# Designing a minibinder against a Streptomyces methyltransferase

The target is a methyltransferase from Streptomyces, or possibly one domain of it.

Target sequence: MDWTKQAQHDFQNMPAEGSDLVMSARAELITAEDPYFRGIDADASLPHWMTVRPLASTSPGGPHIVDLAGGRGWLIYTFMRRHADPQIVVTEAFWA

Its site combines strand residues, including Arg53, Arg72, Trp74, Glu92 and Phe94, with loop residues such as Leu55, Ala56, Gly70 and Gly71, and helical Gln6 and Asp10.

The 87-residue binder starts as: SLSEEDEEELARYYRITVRFVMEGDDEASLRELRRLLAEIDSREILEDLRDYVERFIRFAASRFSSPRLERLRIVLEIVEEVLREFQ

Co-folded model of the target and the binder:
Amino acid sequence: MDWTKQAQHDFQNMPAEGSDLVMSARAELITAEDPYFRGIDADASLPHWMTVRPLASTSPGGPHIVDLAGGRGWLIYTFMRRHADPQIVVTEAFWA
Amino acid sequence: SLSEEDEEELARYYRITVRFVMEGDDEASLRELRRLLAEIDSREILEDLRDYVERFIRFAASRFSSPRLERLRIVLEIVEEVLREFQ
Repeated sequence: MDWTKQAQHDFQNMPAEGSDLVMSARAELITAEDPYFRGIDADASLPHWMTVRPLASTSPGGPHIVDLAGGRGWLIYTFMRRHADPQIVVTEAFWA
Repeated sequence: SLSEEDEEELARYYRITVRFVMEGDDEASLRELRRLLAEIDSREILEDLRDYVERFIRFAASRFSSPRLERLRIVLEIVEEVLREFQ
């Protein structure tokens, strides 16, 4: 899992409560069986404080949004295909 | 000073806000947003949502496209309108 320079800056400037949840969400995304979260209940195995869905996209490789703490924060990730394995790239991170 | 129930309700409004801003490009989305926000009957929830949206505007100002920024400002306008109806 990788970060744009902007997302890394966003993460580094969050209060600890936000950055702790972002790190926890990162761990869940790295271990997810389907990082595209396709289908009904695709995110059902995630912690209750975290939901994942694609952003208005017909492509499985398009951007996804992760709601944190019921929407108080969120992050956006997309995919980079460098080899056979798609790599998750966080592009935005917000904590209110 | 929000109760646990109010925090859960507020989280729902955060998600509604984000969905509208990111993807709400039609009149039906705007009508639904107005309806949902007008149902809020807690000044404290509205004030917290306003604070959330103001922070979101500052974050988005140099990052989001013009339509998304406009939708975000529309959310703020609606929240402020509903707040004005409280006494």

It meets the target through helix 1, helix 3 and a loop. All structures and effects here come from comparing computed models, not from measurement. Each step modifies the running best and is judged against it.

## Step 1: A11S

Q: Up, down, or flat: predicted binding after A11S?

A: Up. In binder helix 1, Ala11 only rests against target Gly70. Serine keeps that contact and hydrogen-bonds to the glycine's backbone, a plausible source of the gain. Binder Phe59 also picks up target Asp10. The change carries forward.

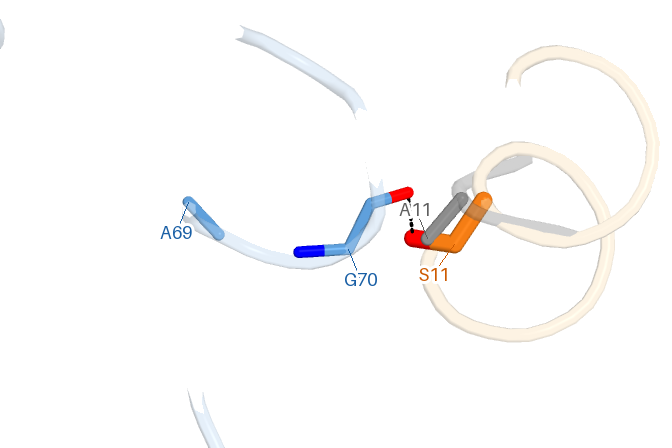
A11S near target Ala69 and Gly70, with the old side chain gray, the new one orange and target residues blue. These views use one predicted model apiece and draw its polar contacts as dashes; the discussion ignores those that don't recur across predictions.

## Step 2: S11A/R15S/M22F

Q: What does S11A/R15S/M22F do to predicted binding?

A: It weakens binding greatly. In helix 1, Ala11 gives up the hydrogen bond to target Gly70, while Ser15 hydrogen-bonds to target Asp67, which arginine lay against. Phe22 adds target Ile65 to methionine's partners, Leu55, Trp74 and Ile76. Reversing step 1 probably hurts, but the effects cannot be separated.

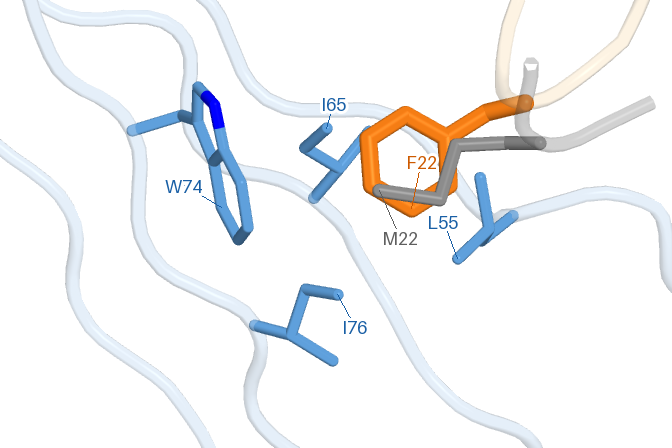
M22F among target Leu55, Ile65, Trp74 and Ile76.

## Step 3: E23L/Y52F/F59L

Q: How does E23L/Y52F/F59L look for predicted binding?

A: Very poor; the binder no longer has a reliable modelled placement. Leucine cannot reproduce Glu23's salt bridge to target Arg53. In helix 3, phenylalanine lacks the hydroxyl of Tyr52, which hydrogen-bonded to target Gly71's backbone, and Leu59 replaces a ring that lay against target Trp74 and Phe94. Any of these could matter.

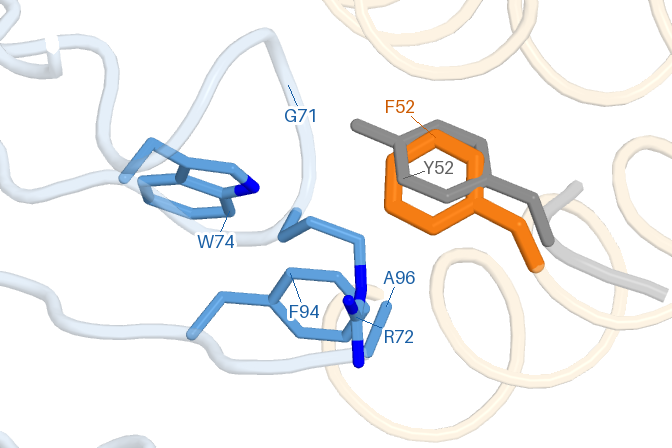
Y52F with target Gly71, Arg72, Trp74, Phe94 and Ala96.

## Step 4: R68K

Q: Is predicted binding up, down, or flat after R68K?

A: Flat. Neither side chain at this helix 4 position touches the target consistently, which probably explains the indifference. Arg68 stays.

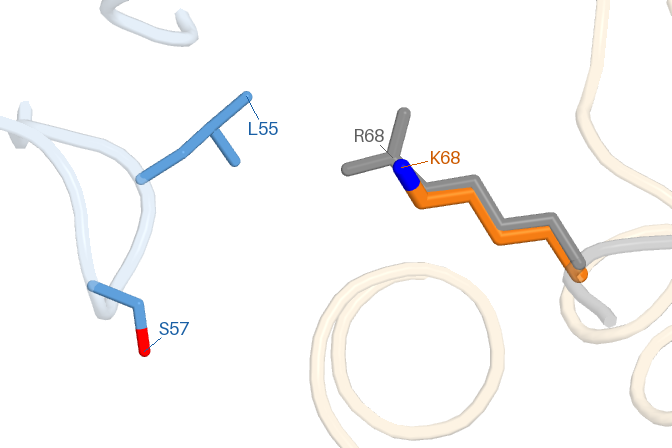
R68K with target Leu55 and Ser57.

## Step 5: V18T/E23D

Q: What is V18T/E23D predicted to do to binding?

A: It strengthens binding. In helix 1, Thr18 only grazes target Ile65 and Trp74, as valine did. Asp23 keeps the Arg53 salt bridge and the hydrogen bond to target Ala56's backbone, but leaves Leu55. Binder Arg15 gains contact with target Gly70 as Ser11 loses its hydrogen bond there. These contacts offer no clear explanation. Both changes are kept.

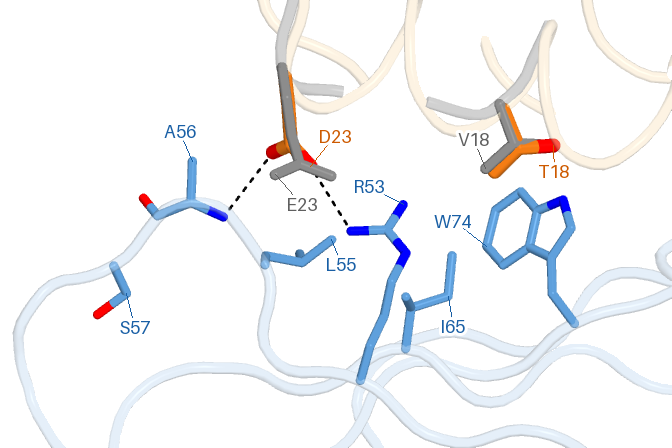
V18T/E23D with target Arg53, Leu55, Ala56, Ile65 and Trp74.

## Step 6: D23W

Q: How does D23W look for binding in the model?

A: Very poor; binding deteriorates sharply. Tryptophan leans on target Leu55 but forfeits the Arg53 salt bridge and Ala56 hydrogen bond. Elsewhere, binder Met22 leaves target Trp74, and binder Arg63 loses its salt bridge to Glu92. A bulky, neutral ring seems ill suited beside the target's arginine.

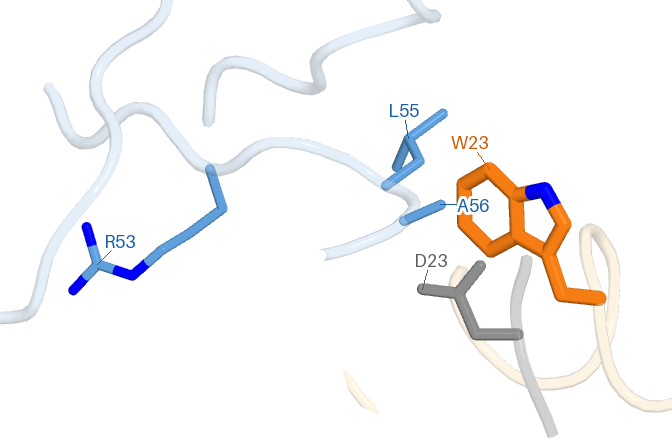
D23W beside target Arg53, Leu55 and Ala56.

## Step 7: D23H

Q: Up, down, or flat: computed binding after D23H?

A: Far down. Histidine touches target Leu55 and Ala56 and trades the Ala56 backbone hydrogen bond for one to Leu55. The Arg53 salt bridge disappears, as does binder Phe59's contact with Asp10. Polarity apparently cannot substitute for negative charge, so Asp23 stays.

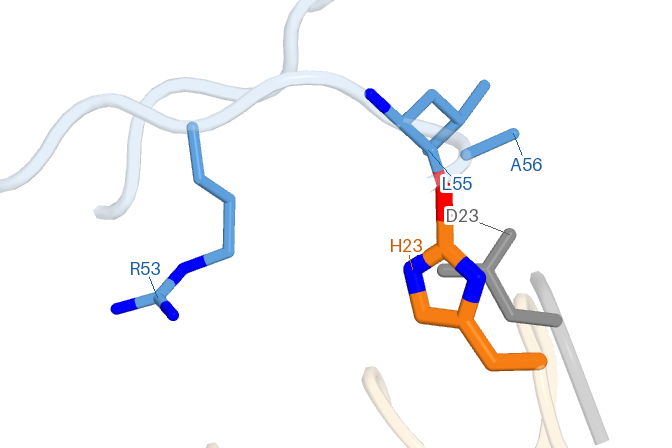
D23H beside target Arg53, Leu55 and Ala56.

## Step 8: R55K

Q: What does R55K do to modelled binding?

A: It strengthens binding. In helix 3, binder Arg55 hydrogen-bonds to target Ala96's backbone but sits near the like-charged Arg72. Lysine gives up that bond, avoids the close approach and lies against Phe94 and Ala96. Reduced repulsion and added packing may both help. Lys55 joins the running best.

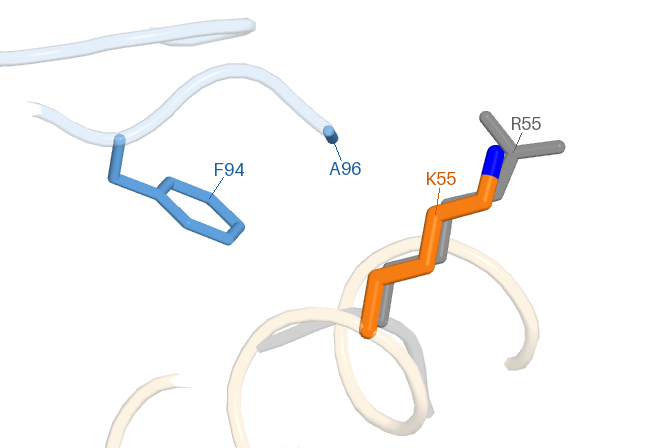
R55K against target Phe94 and Ala96.

## Step 9: Y52H/F56Y/R63K

Q: How does Y52H/F56Y/R63K look for predicted binding?

A: Very poor; binding falls steeply. His52 loses tyrosine's hydrogen bond to target Gly71 and contact with Ala96. Tyr56 keeps phenylalanine's packing and adds a hydrogen bond to target Trp74. In the binder loop, Lys63 retains the salt bridge to Asp10 but not Glu92. Binder Lys55 also leaves Phe94. No single change can be blamed.

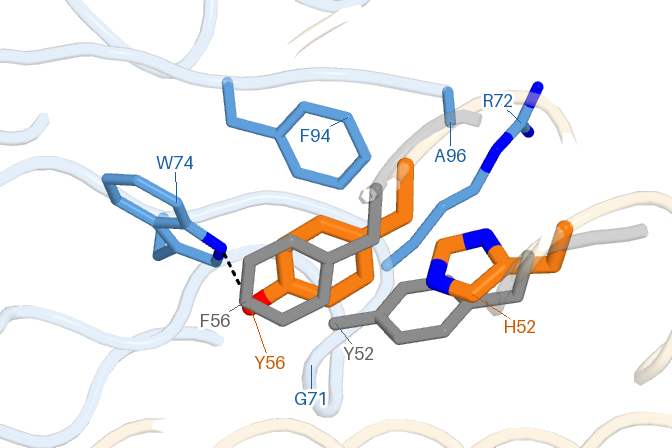
Y52H/F56Y with target Gly71, Arg72, Trp74, Phe94 and Ala96.

## Step 10: T18F

Q: Is computed binding up, down, or flat after T18F?

A: Far down. Phenylalanine presses on target Ile65, which threonine only brushed, and the binder shifts. Its Arg15 loses a hydrogen bond to Gly70, Met22 leaves Trp74, and Phe56 leaves Phe94. The ring is probably too large for the space.

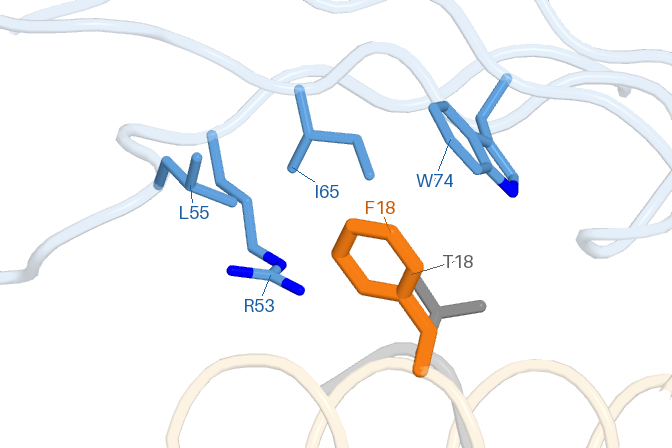
T18F with target Arg53, Leu55, Ile65 and Trp74.

## Step 11: F56M

Q: What is F56M expected to do to binding?

A: Nothing notable; binding holds steady. Methionine covers target Trp74 and Phe94 as phenylalanine does, suggesting that helix 3 needs no ring here. Binder Arg63 loses its Glu92 salt bridge without evident cost. The running best keeps Phe56.

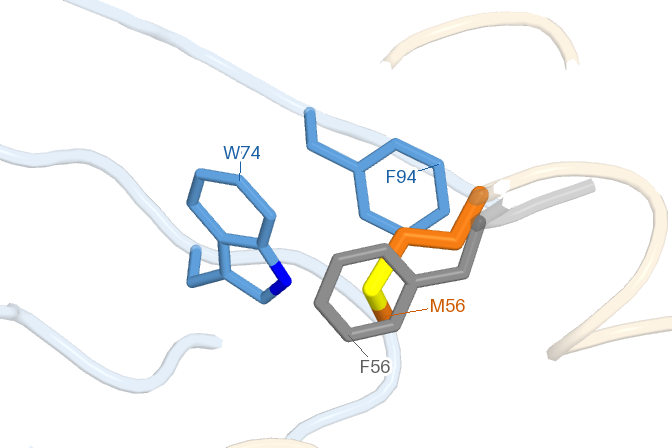
F56M against target Trp74 and Phe94.

## Step 12: F56V

Q: How does F56V look for modelled binding?

A: Poor; binding deteriorates. Valine still touches target Trp74 and Phe94, but binder Lys55 loses Phe94 and Phe59 loses Trp74. The Arg63 salt bridge to Glu92 also goes, though methionine tolerated that. Short, branched valine probably supports the surrounding packing less well.

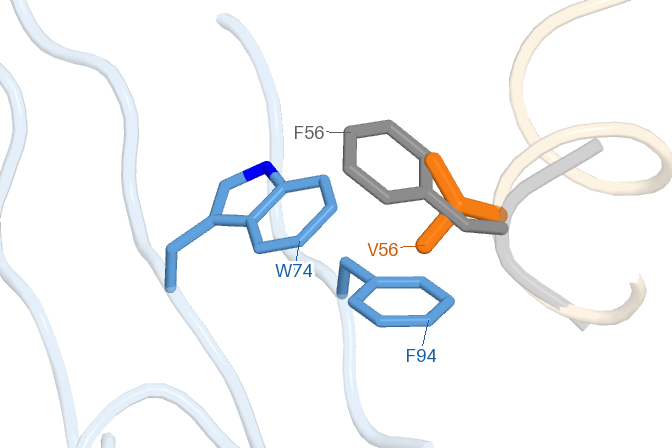
F56V against target Trp74 and Phe94.

## Step 13: T18I

Q: Up, down, or flat: predicted binding after T18I?

A: Flat. Isoleucine makes firmer contact than threonine, reaching target Gly71 and Trp74, while binder Arg15 loses its hydrogen bond to Gly70. The two effects may cancel. Thr18 remains.

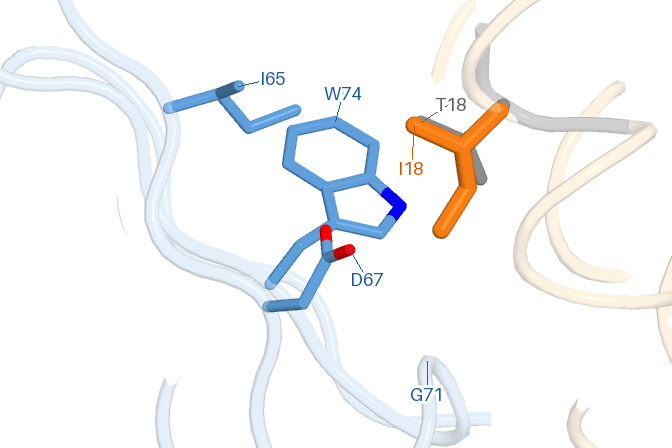
T18I with target Ile65, Asp67, Gly71 and Trp74.

## Step 14: I16A/F56M/F59H

Q: What does I16A/F56M/F59H do to predicted binding?

A: It strengthens binding. Position 16 in helix 1 has no lasting target contact either way, and Met56 retains Trp74 and Phe94. His59 keeps those two partners, drops Asp10 and Ala93, and hydrogen-bonds to target Glu92. Binder Arg63 now touches Glu92 without a salt bridge, and Ser11 replaces Arg15 in hydrogen-bonding to Gly70.

Since F56M alone was neutral, histidine's pairing with the acid is a plausible contributor, but it is never tested alone. All three changes carry forward.

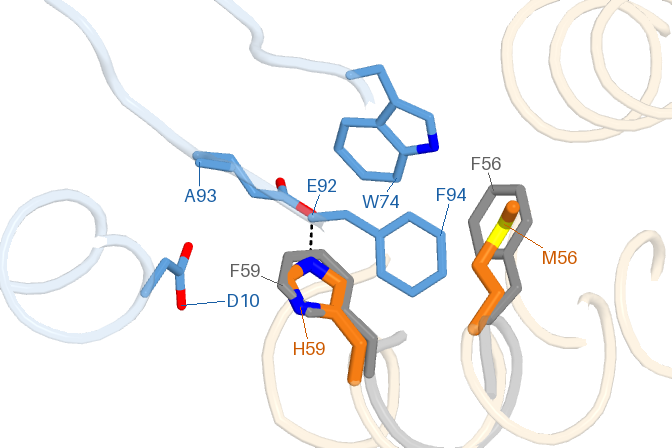
F56M/F59H with target Asp10, Trp74, Glu92, Ala93 and Phe94.

## Step 15: F64W

Q: How does F64W look for computed binding?

A: Unremarkable, with binding essentially unchanged. In the binder loop, tryptophan keeps phenylalanine's contacts with target Trp74 and Glu92 and hydrogen-bonds to the latter. Binder His59 and Arg63 stop packing against Glu92, perhaps offsetting that bond. Phe64 stays.

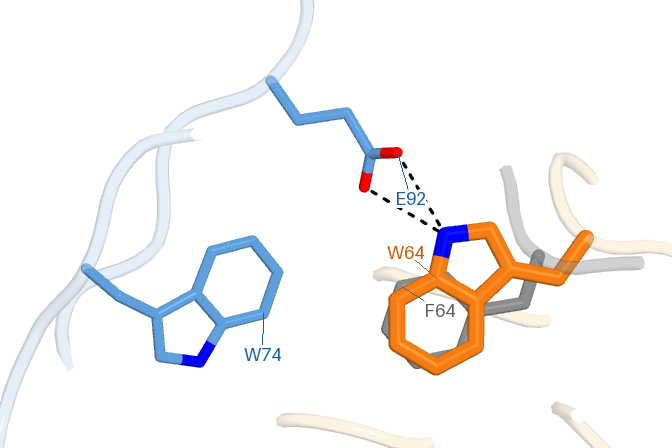
F64W beside target Trp74 and Glu92.

## Step 16: D23E

Q: Is modelled binding up, down, or flat after D23E?

A: Flat. Glutamate loses target Ala56, including the hydrogen bond, but keeps Leu55 and the Arg53 salt bridge. Charge appears to matter more than length here. Asp23 is retained.

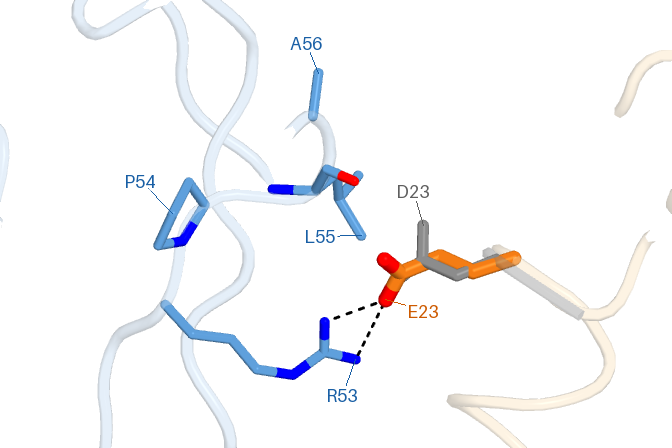
D23E with target Arg53, Pro54, Leu55 and Ala56.

## The final design

The overall best comes from step 14 and carries A11S/I16A/V18T/E23D/R55K/F56M/F59H. It has a confidently modelled interface and is predicted to bind far better than the start.

Final sequence: SLSEEDEEELSRYYRATTRFVMDGDDEASLRELRRLLAEIDSREILEDLRDYVEKMIRHAASRFSSPRLERLRIVLEIVEEVLREFQ

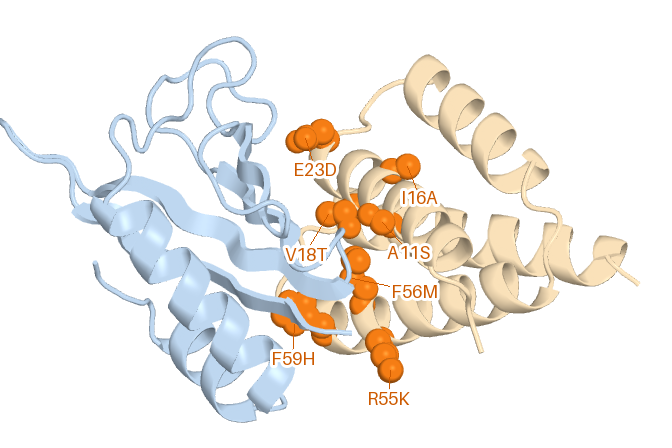
The final complex, with the target pale blue, the binder pale orange and side chains that differ from the start as orange spheres.

## What this target wants

On binder helix 1, the predictions favor an acid, aspartate or glutamate, at position 23 facing target Arg53, and serine at 11 beside the Gly70 backbone. Position 18 accepts a modest side chain such as threonine or isoleucine. Met22 covers the target's hydrophobic Leu55, Trp74 and Ile76.

On helix 3, they favor lysine over arginine at 55, near target Arg72, and a long hydrophobic side chain, methionine or phenylalanine, at 56 against Trp74 and Phe94. The best design also uses Tyr52 to reach the Gly71 backbone, His59 to pair with Glu92 and loop Arg63 to pair with Asp10, although none is tested in isolation. Either phenylalanine or tryptophan serves at 64.

The predictions argue against removing the charge at 23, crowding 18 with phenylalanine or shrinking 56 to valine. They also caution against judging a change by its new contact alone, since neighbouring residues may lose theirs.